Student: The target is a DUF1330 domain-containing protein from Gordonia rubripertincta.

Target sequence: MSIYFIAIIHSVHNAEMQAEYGRLAIPHLATTEAEQLAAALAKTGEAGRIYELNPSLVDYGIQPLEMLEGDVAEGMSLIKFPNRKAFEDWYYSDEYKEALAVRLQGSNVQAFVVEGTD

Starting minibinder sequence: DDDDDDDDDDDDDEREIRKLDRLEERLERFQDRLIEKYENGEISRKLFLFVLMGIQMSLFAIAYPKNSLLDMEQVYELVKEYLEELEEMVD

Predicted structure:
Amino acid sequence: MSIYFIAIIHSVHNAEMQAEYGRLAIPHLATTEAEQLAAALAKTGEAGRIYELNPSLVDYGIQPLEMLEGDVAEGMSLIKFPNRKAFEDWYYSDEYKEALAVRLQGSNVQAFVVEGTD
Amino acid sequence: DDDDDDDDDDDDDEREIRKLDRLEERLERFQDRLIEKYENGEISRKLFLFVLMGIQMSLFAIAYPKNSLLDMEQVYELVKEYLEELEEMVD
Repeated sequence: MSIYFIAIIHSVHNAEMQAEYGRLAIPHLATTEAEQLAAALAKTGEAGRIYELNPSLVDYGIQPLEMLEGDVAEGMSLIKFPNRKAFEDWYYSDEYKEALAVRLQGSNVQAFVVEGTD
Repeated sequence: DDDDDDDDDDDDDEREIRKLDRLEERLERFQDRLIEKYENGEISRKLFLFVLMGIQMSLFAIAYPKNSLLDMEQVYELVKEYLEELEEMVD
């Protein structure tokens, strides 16, 4: 049963702490069975400035968020794990616990998981 | 001192800005290498997307340091260490 980890980035108030989170979390995620299915940033605000810095991002599938309704988000990530054990081994690890403490200093994120229907 | 500021930080700031500019150039060159490897089938889509996002987080931290807990030297060291880790994942 696949597990889908979803993060909604509402704001980034400290970009260097967000980068430090990335430094701690991304290499760790790369060693797992996680698969990033989608990633998007807002076209406006601080997150949207990334598209100004690197206009070619859209060529490689990192498309701007299309907001339809509700509160504005600055970004999102959708990550698939093959099973609940794979997700829990990552999320509750000491490595991710350290990264999460850093992320909380840099961004306001709503994160949750859902089981797939497979 | 032909600057309007008699601040003795000007030379140090200029040096730190040049270091950050060079680091940005290194990140951009690494991104080009990453893209080439991906387009040639040398790395998986999984690795490509994770590393590409790490590059973007790094570029943003360099370009838009607002309300920072860190000064420019600390930002440089943080991003440089991150870049080195990303390069190890790919090379």

Tutor: All structures and binding effects here come from computed predictions, not laboratory measurements.

Student: The binder's E85, in helix 3, forms a salt bridge with target R23. Does E85W reduce binding?

Tutor: Yes, it is predicted to, and the complex can no longer be modelled reliably. Tryptophan probably cannot replace the charge pairing. The starting design remains the running best.

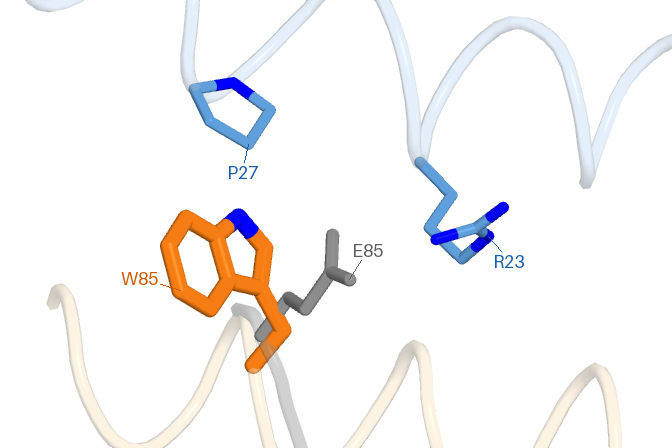
E85W near target R23 and P27, with the old side chain gray, the new one orange and target residues blue. In every panel, a dashed line is a polar contact in that particular model; the description keeps to bonds found in a majority of the models.

Student: E39, in binder helix 1, rests against target Y60 and hydrogen-bonds to it. How would you classify the effect of E39T?

Tutor: Predicted binding is about unchanged, so we keep E39. Threonine makes no lasting target contact, suggesting that this link to Y60 is dispensable.

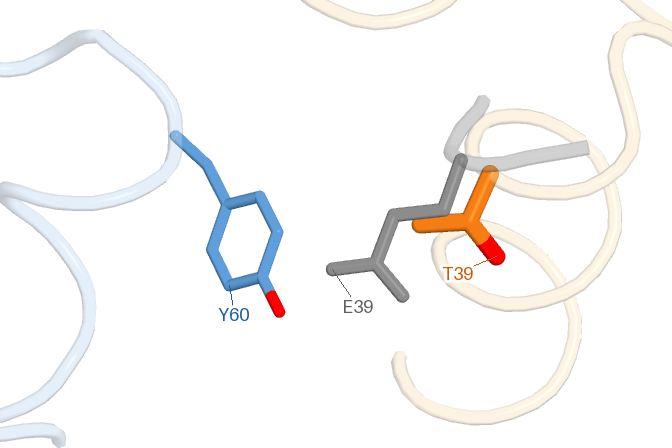
E39T beside target Y60.

Student: Binder I35 and F48 both lie against target Y60, while K66 grazes target H13 and E46. Should I35V with F48D and K66Y be avoided?

Tutor: Yes, predicted binding drops, and no dependable pose emerges. Shrinking one nonpolar neighbor of Y60 and charging the other may spoil that patch, but the three effects cannot be separated.

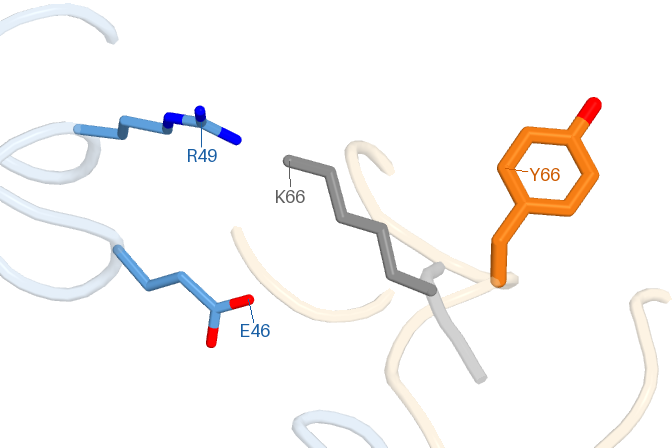
K66Y near target E46 and R49, overlaid on the earlier design's pose.

Student: Back at the binder's E39, with its hydrogen bond and packing against target Y60, how do you rate E39D?

Tutor: Most likely neutral for predicted binding, so it is not adopted. The shorter acid keeps the hydrogen bond but loses the packing, again suggesting a tolerant position.

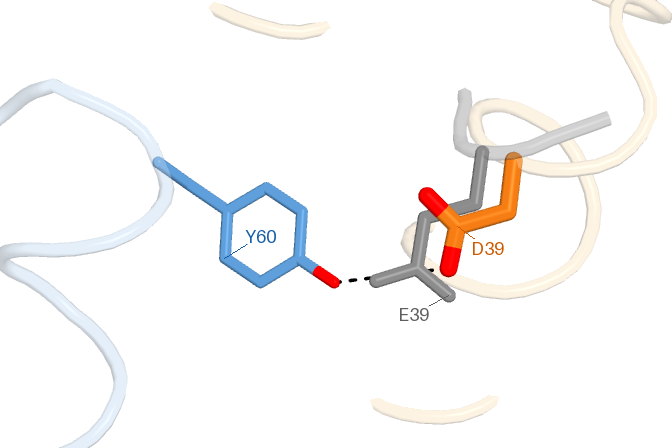
E39D beside target Y60.

Student: F50, in binder helix 2, sits among target I26, L29, A30 and Q36. Does F50W reduce binding?

Tutor: No, it increases predicted binding and becomes the running best. Tryptophan keeps those neighbors, reaches target A34 and I79, and hydrogen-bonds to the A34 backbone. The larger ring probably fills this mostly nonpolar pocket better, with an NH that phenylalanine lacks, although binder K46 loses its hold on A30.

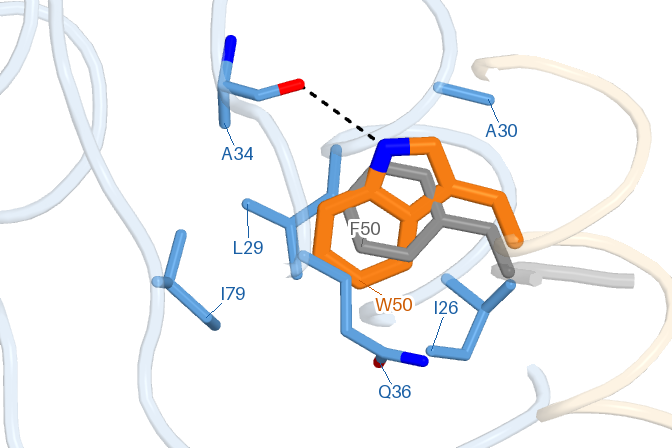
F50W among target I26, L29, A30, A34, Q36 and I79.

Student: Binder F60 contacts target V12, A15, E46, A47 and I50, and L78 contacts target E16, A19 and E20. How would you classify F60Y with L78P?

Tutor: Predicted binding is greatly decreased, with no trustworthy pose, so we discard the pair. Proline may break helix 3, or the added hydroxyl may fit poorly in enclosed surroundings. Either could be responsible.

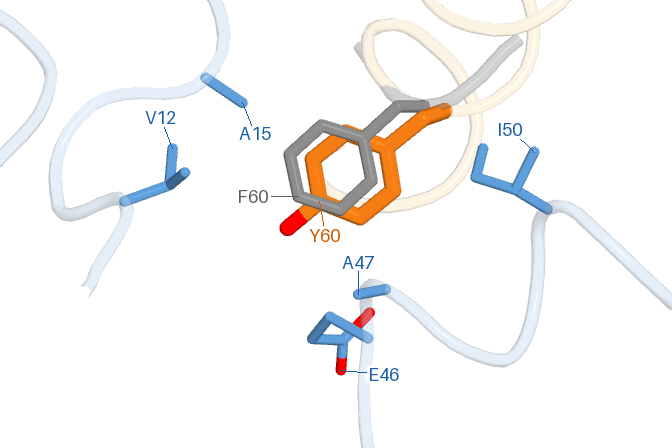
F60Y near target V12, A15, E46, A47 and I50, overlaid on the earlier design's pose.

Student: Y64, in binder helix 2, leans on target A15 and E46. Should Y64L be avoided?

Tutor: Not necessarily; it is predicted to be neutral, and Y64 stays. Leucine retains only the E46 contact, so an aromatic ring seems optional here.

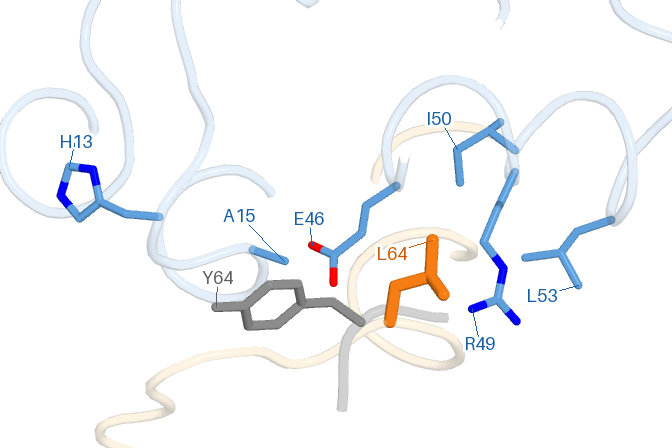
Y64L near target A15, E46 and R49.

Student: D71, in a binder loop, has no persistent contact with the target. How do you rate D71N?

Tutor: Neutral, most likely, in the predictions. Asparagine just brushes target E16, and removing a charge this peripheral seems to matter little. The running best stands.

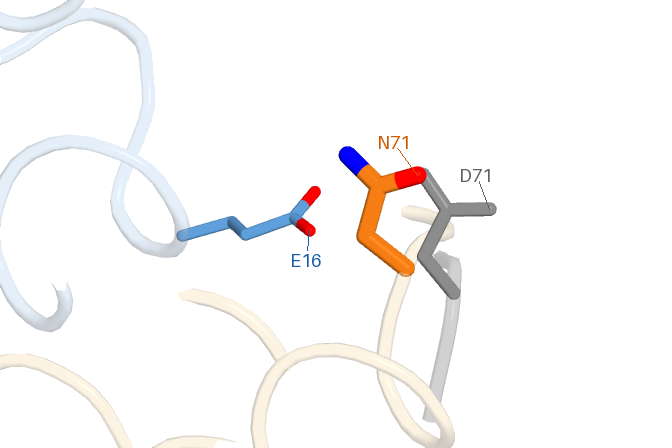
D71N near target E16.

Student: Binder E28 skims target L53. Y82, in helix 3, lies on target G22 and R23 and hydrogen-bonds to the G22 backbone. Does E28L with Y82F reduce binding?

Tutor: No, predicted binding rises sharply, giving a new running best. F82 gives up the hydrogen bond and covers target A19, G22 and R23, while L28 has no stable target contact. Small alanine and glycine residues may offer a good seat for a plain ring, but leucine could also favor helix 1, so neither change gets sole credit.

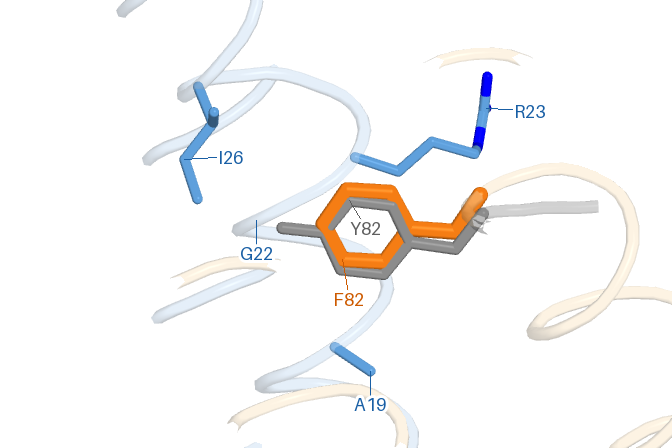
Y82F against target A19, G22, R23 and I26.

Student: Binder L52 contacts target L57 and I62, Y64 now contacts target R49, and F82 covers target A19, G22 and R23. How would you classify L52I with Y64W and F82M?

Tutor: A large predicted decrease, so none is kept. W64 reaches target V12, A15 and E46, but I52 hardly meets its partners and M82 loses A19. Looser packing at those two sites may outweigh anything tryptophan adds.

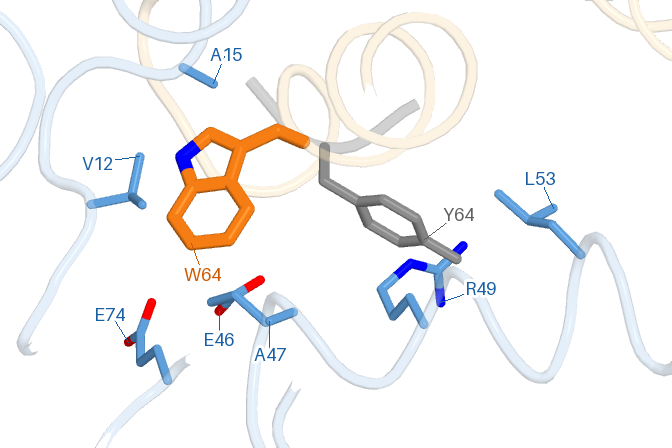
Y64W near target V12, A15, E46 and R49.

Student: Binder Q56 lies against target I50 and L57, F82 against target A19, G22 and R23, and E85 pairs with that arginine. Should Q56V with F82E and E85Q be avoided?

Tutor: Yes, binding is expected to drop. V56 keeps only L57, and E82 only R23. Q85 touches target R23 and P27 and hydrogen-bonds to the R23 backbone, but the salt bridge is gone. Moving the acid to position 82 apparently fails to offset these losses.

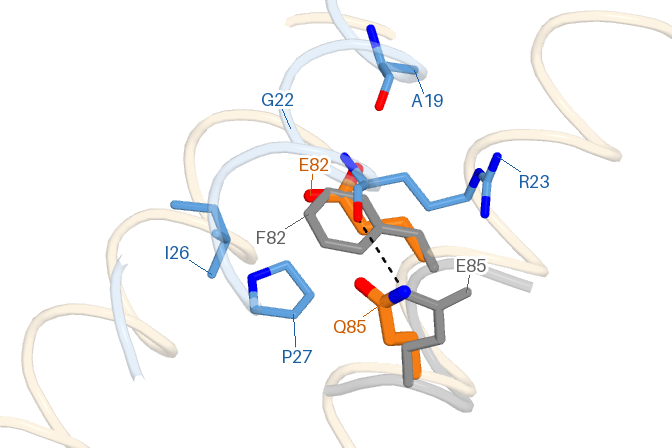
F82E and E85Q near target A19, G22, R23 and P27.

Student: Binder A61 lightly touches target A15, E16 and A19, N67 makes a backbone hydrogen bond to target N14, and F82 spans target A19, G22 and R23. How do you rate A61Q with N67M and F82N?

Tutor: Most likely very harmful to predicted binding, so we leave them behind. Q61 meets target Q18 and A19, but M67 loses steady contact and N82 retains only R23. Losing the ring is a plausible cause, though glutamine might also crowd position 61.

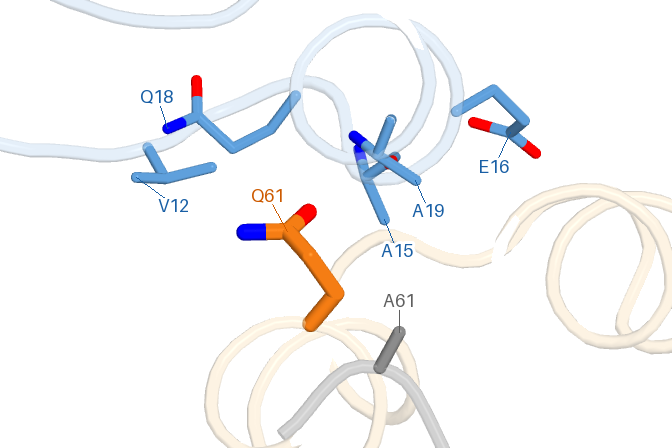
A61Q near target A15, E16, Q18 and A19.

Student: Binder L59 grazes target I50, L53 and N54, and F82 still covers target A19, G22 and R23. Does L59V with F82L reduce binding?

Tutor: Yes, the predictions say it does, and the running best stays. V59 remains marginal, while L82 loses G22. Binder M57 also loses target Q18 and G22, and W50 loses I26. Leucine may match this surface less well than a flat ring, though valine could contribute too.

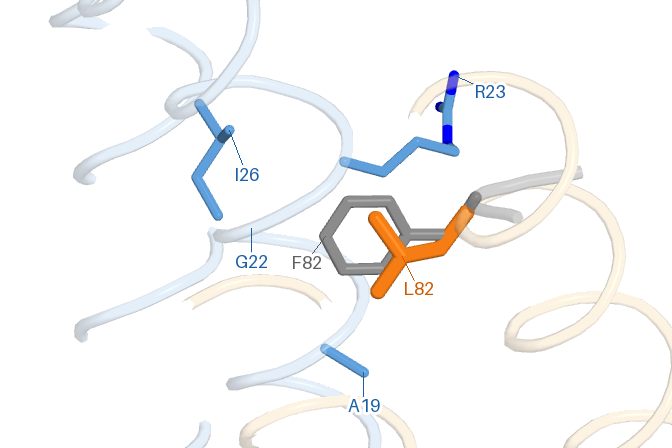
F82L near target A19, G22, R23 and I26.

Student: The binder's E85 still forms its salt bridge with target R23. How would you classify E85Y?

Tutor: Predicted binding is decreased, so E85 stays. Tyrosine rests against R23 without pairing with its charge. Together with the tryptophan and glutamine variants, this suggests that the negative charge matters.

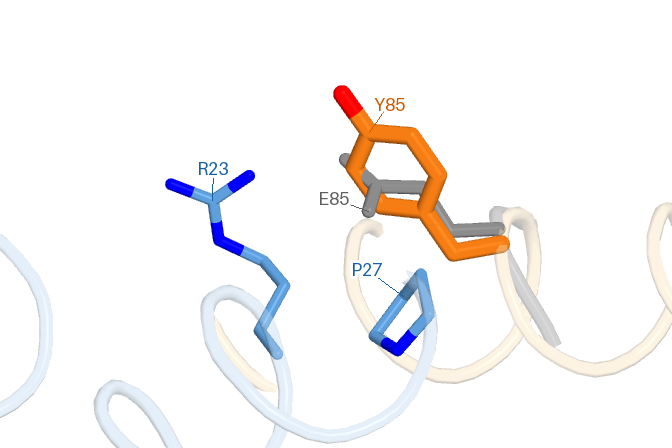
E85Y near target R23 and P27.

Student: Binder A61 just reaches target A15, E16 and A19, P65 has no lasting target contact, and L78 lies on target E16, A19 and E20. Should A61S with P65A and L78V be avoided?

Tutor: No, the trio greatly boosts predicted binding and becomes the running best. S61 touches target A15 and hydrogen-bonds to the backbone at A15 and A19. A65 brushes A15, and V78 keeps A19 and E20. Serine seems small enough to add polar bonds in a tight space, and removing proline may relax the end of helix 2, but their separate contributions are unknown.

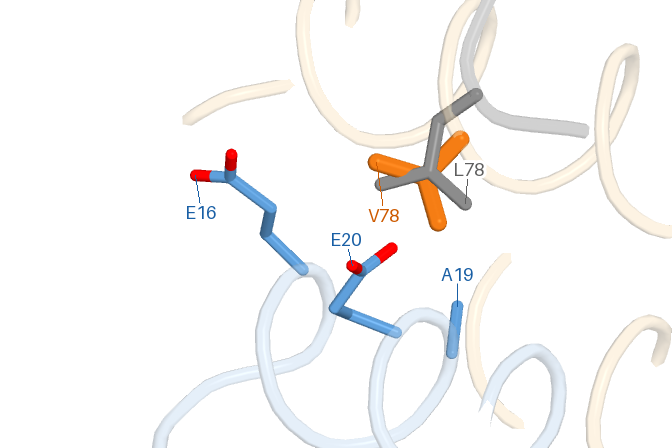
L78V near target E16, A19 and E20.

Student: Binder E24 rests on target L53, K46 hydrogen-bonds to the target's T32 backbone, and L86 skims target I26. How do you rate E24I with K46R and L86K?

Tutor: Harmful, most likely, to predicted binding. I24 keeps L53, K86 grazes target P27, and R46 bonds to the target backbone at L29, A30, T32 and A34. Binder S61 loses its hold on A15, which may matter, but the contacts do not clearly explain the decline.

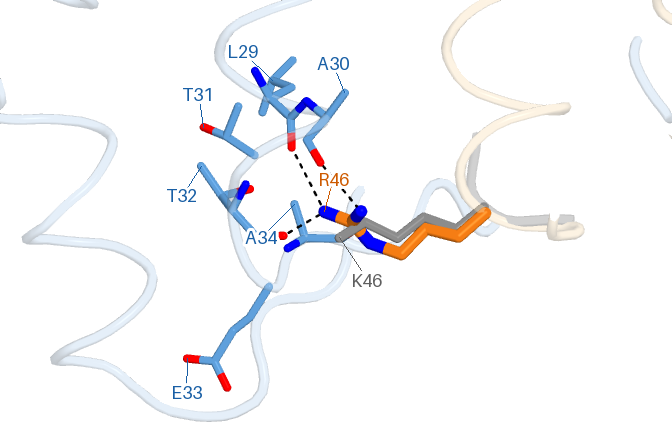
K46R beside target L29, A30, T32 and A34.

Student: Which design is best overall?

Tutor: The one carrying E28L, F50W, A61S, P65A, L78V and Y82F. It is predicted to bind far better than the start, with a confidently modelled interface.

Its sequence is: DDDDDDDDDDDDDEREIRKLDRLEERLLRFQDRLIEKYENGEISRKLFLWVLMGIQMSLFSIAYAKNSLLDMEQVYEVVKEFLEELEEMVD

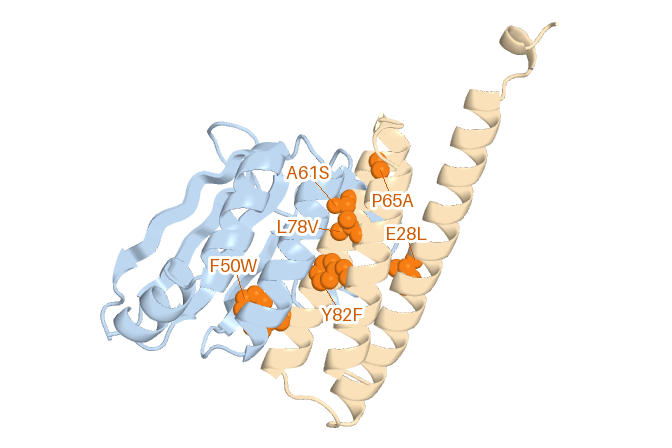
The final complex, with the target pale blue, the binder pale orange and side chains that differ from the start as orange spheres.

Student: What does this target want from a binder?

Tutor: The predictions favor binder helices 2 and 3 carrying most of the interface. The clearest preferences, from single changes, are tryptophan at 50, in the pocket lined by target I26, L29, A30 and I79, and glutamate at 85, opposite target R23.

Steps with combined changes tentatively favor phenylalanine at 82 over target G22 and R23, a small hydrogen-bonding serine at 61 by target A15 and A19, alanine at 65 and valine at 78. They also support keeping F60 against target V12 and A47, and nonpolar I35, F48 and L52 around target L57, Y60 and I62. Binder positions 39, 64 and 71 tolerate the single changes tried.

The predictions argue against removing the acid at 85 and, less firmly, against a non-aromatic residue at 82, a charge at 48 or proline inside helix 3. Extra hydrogen bonds alone do not guarantee better predicted binding.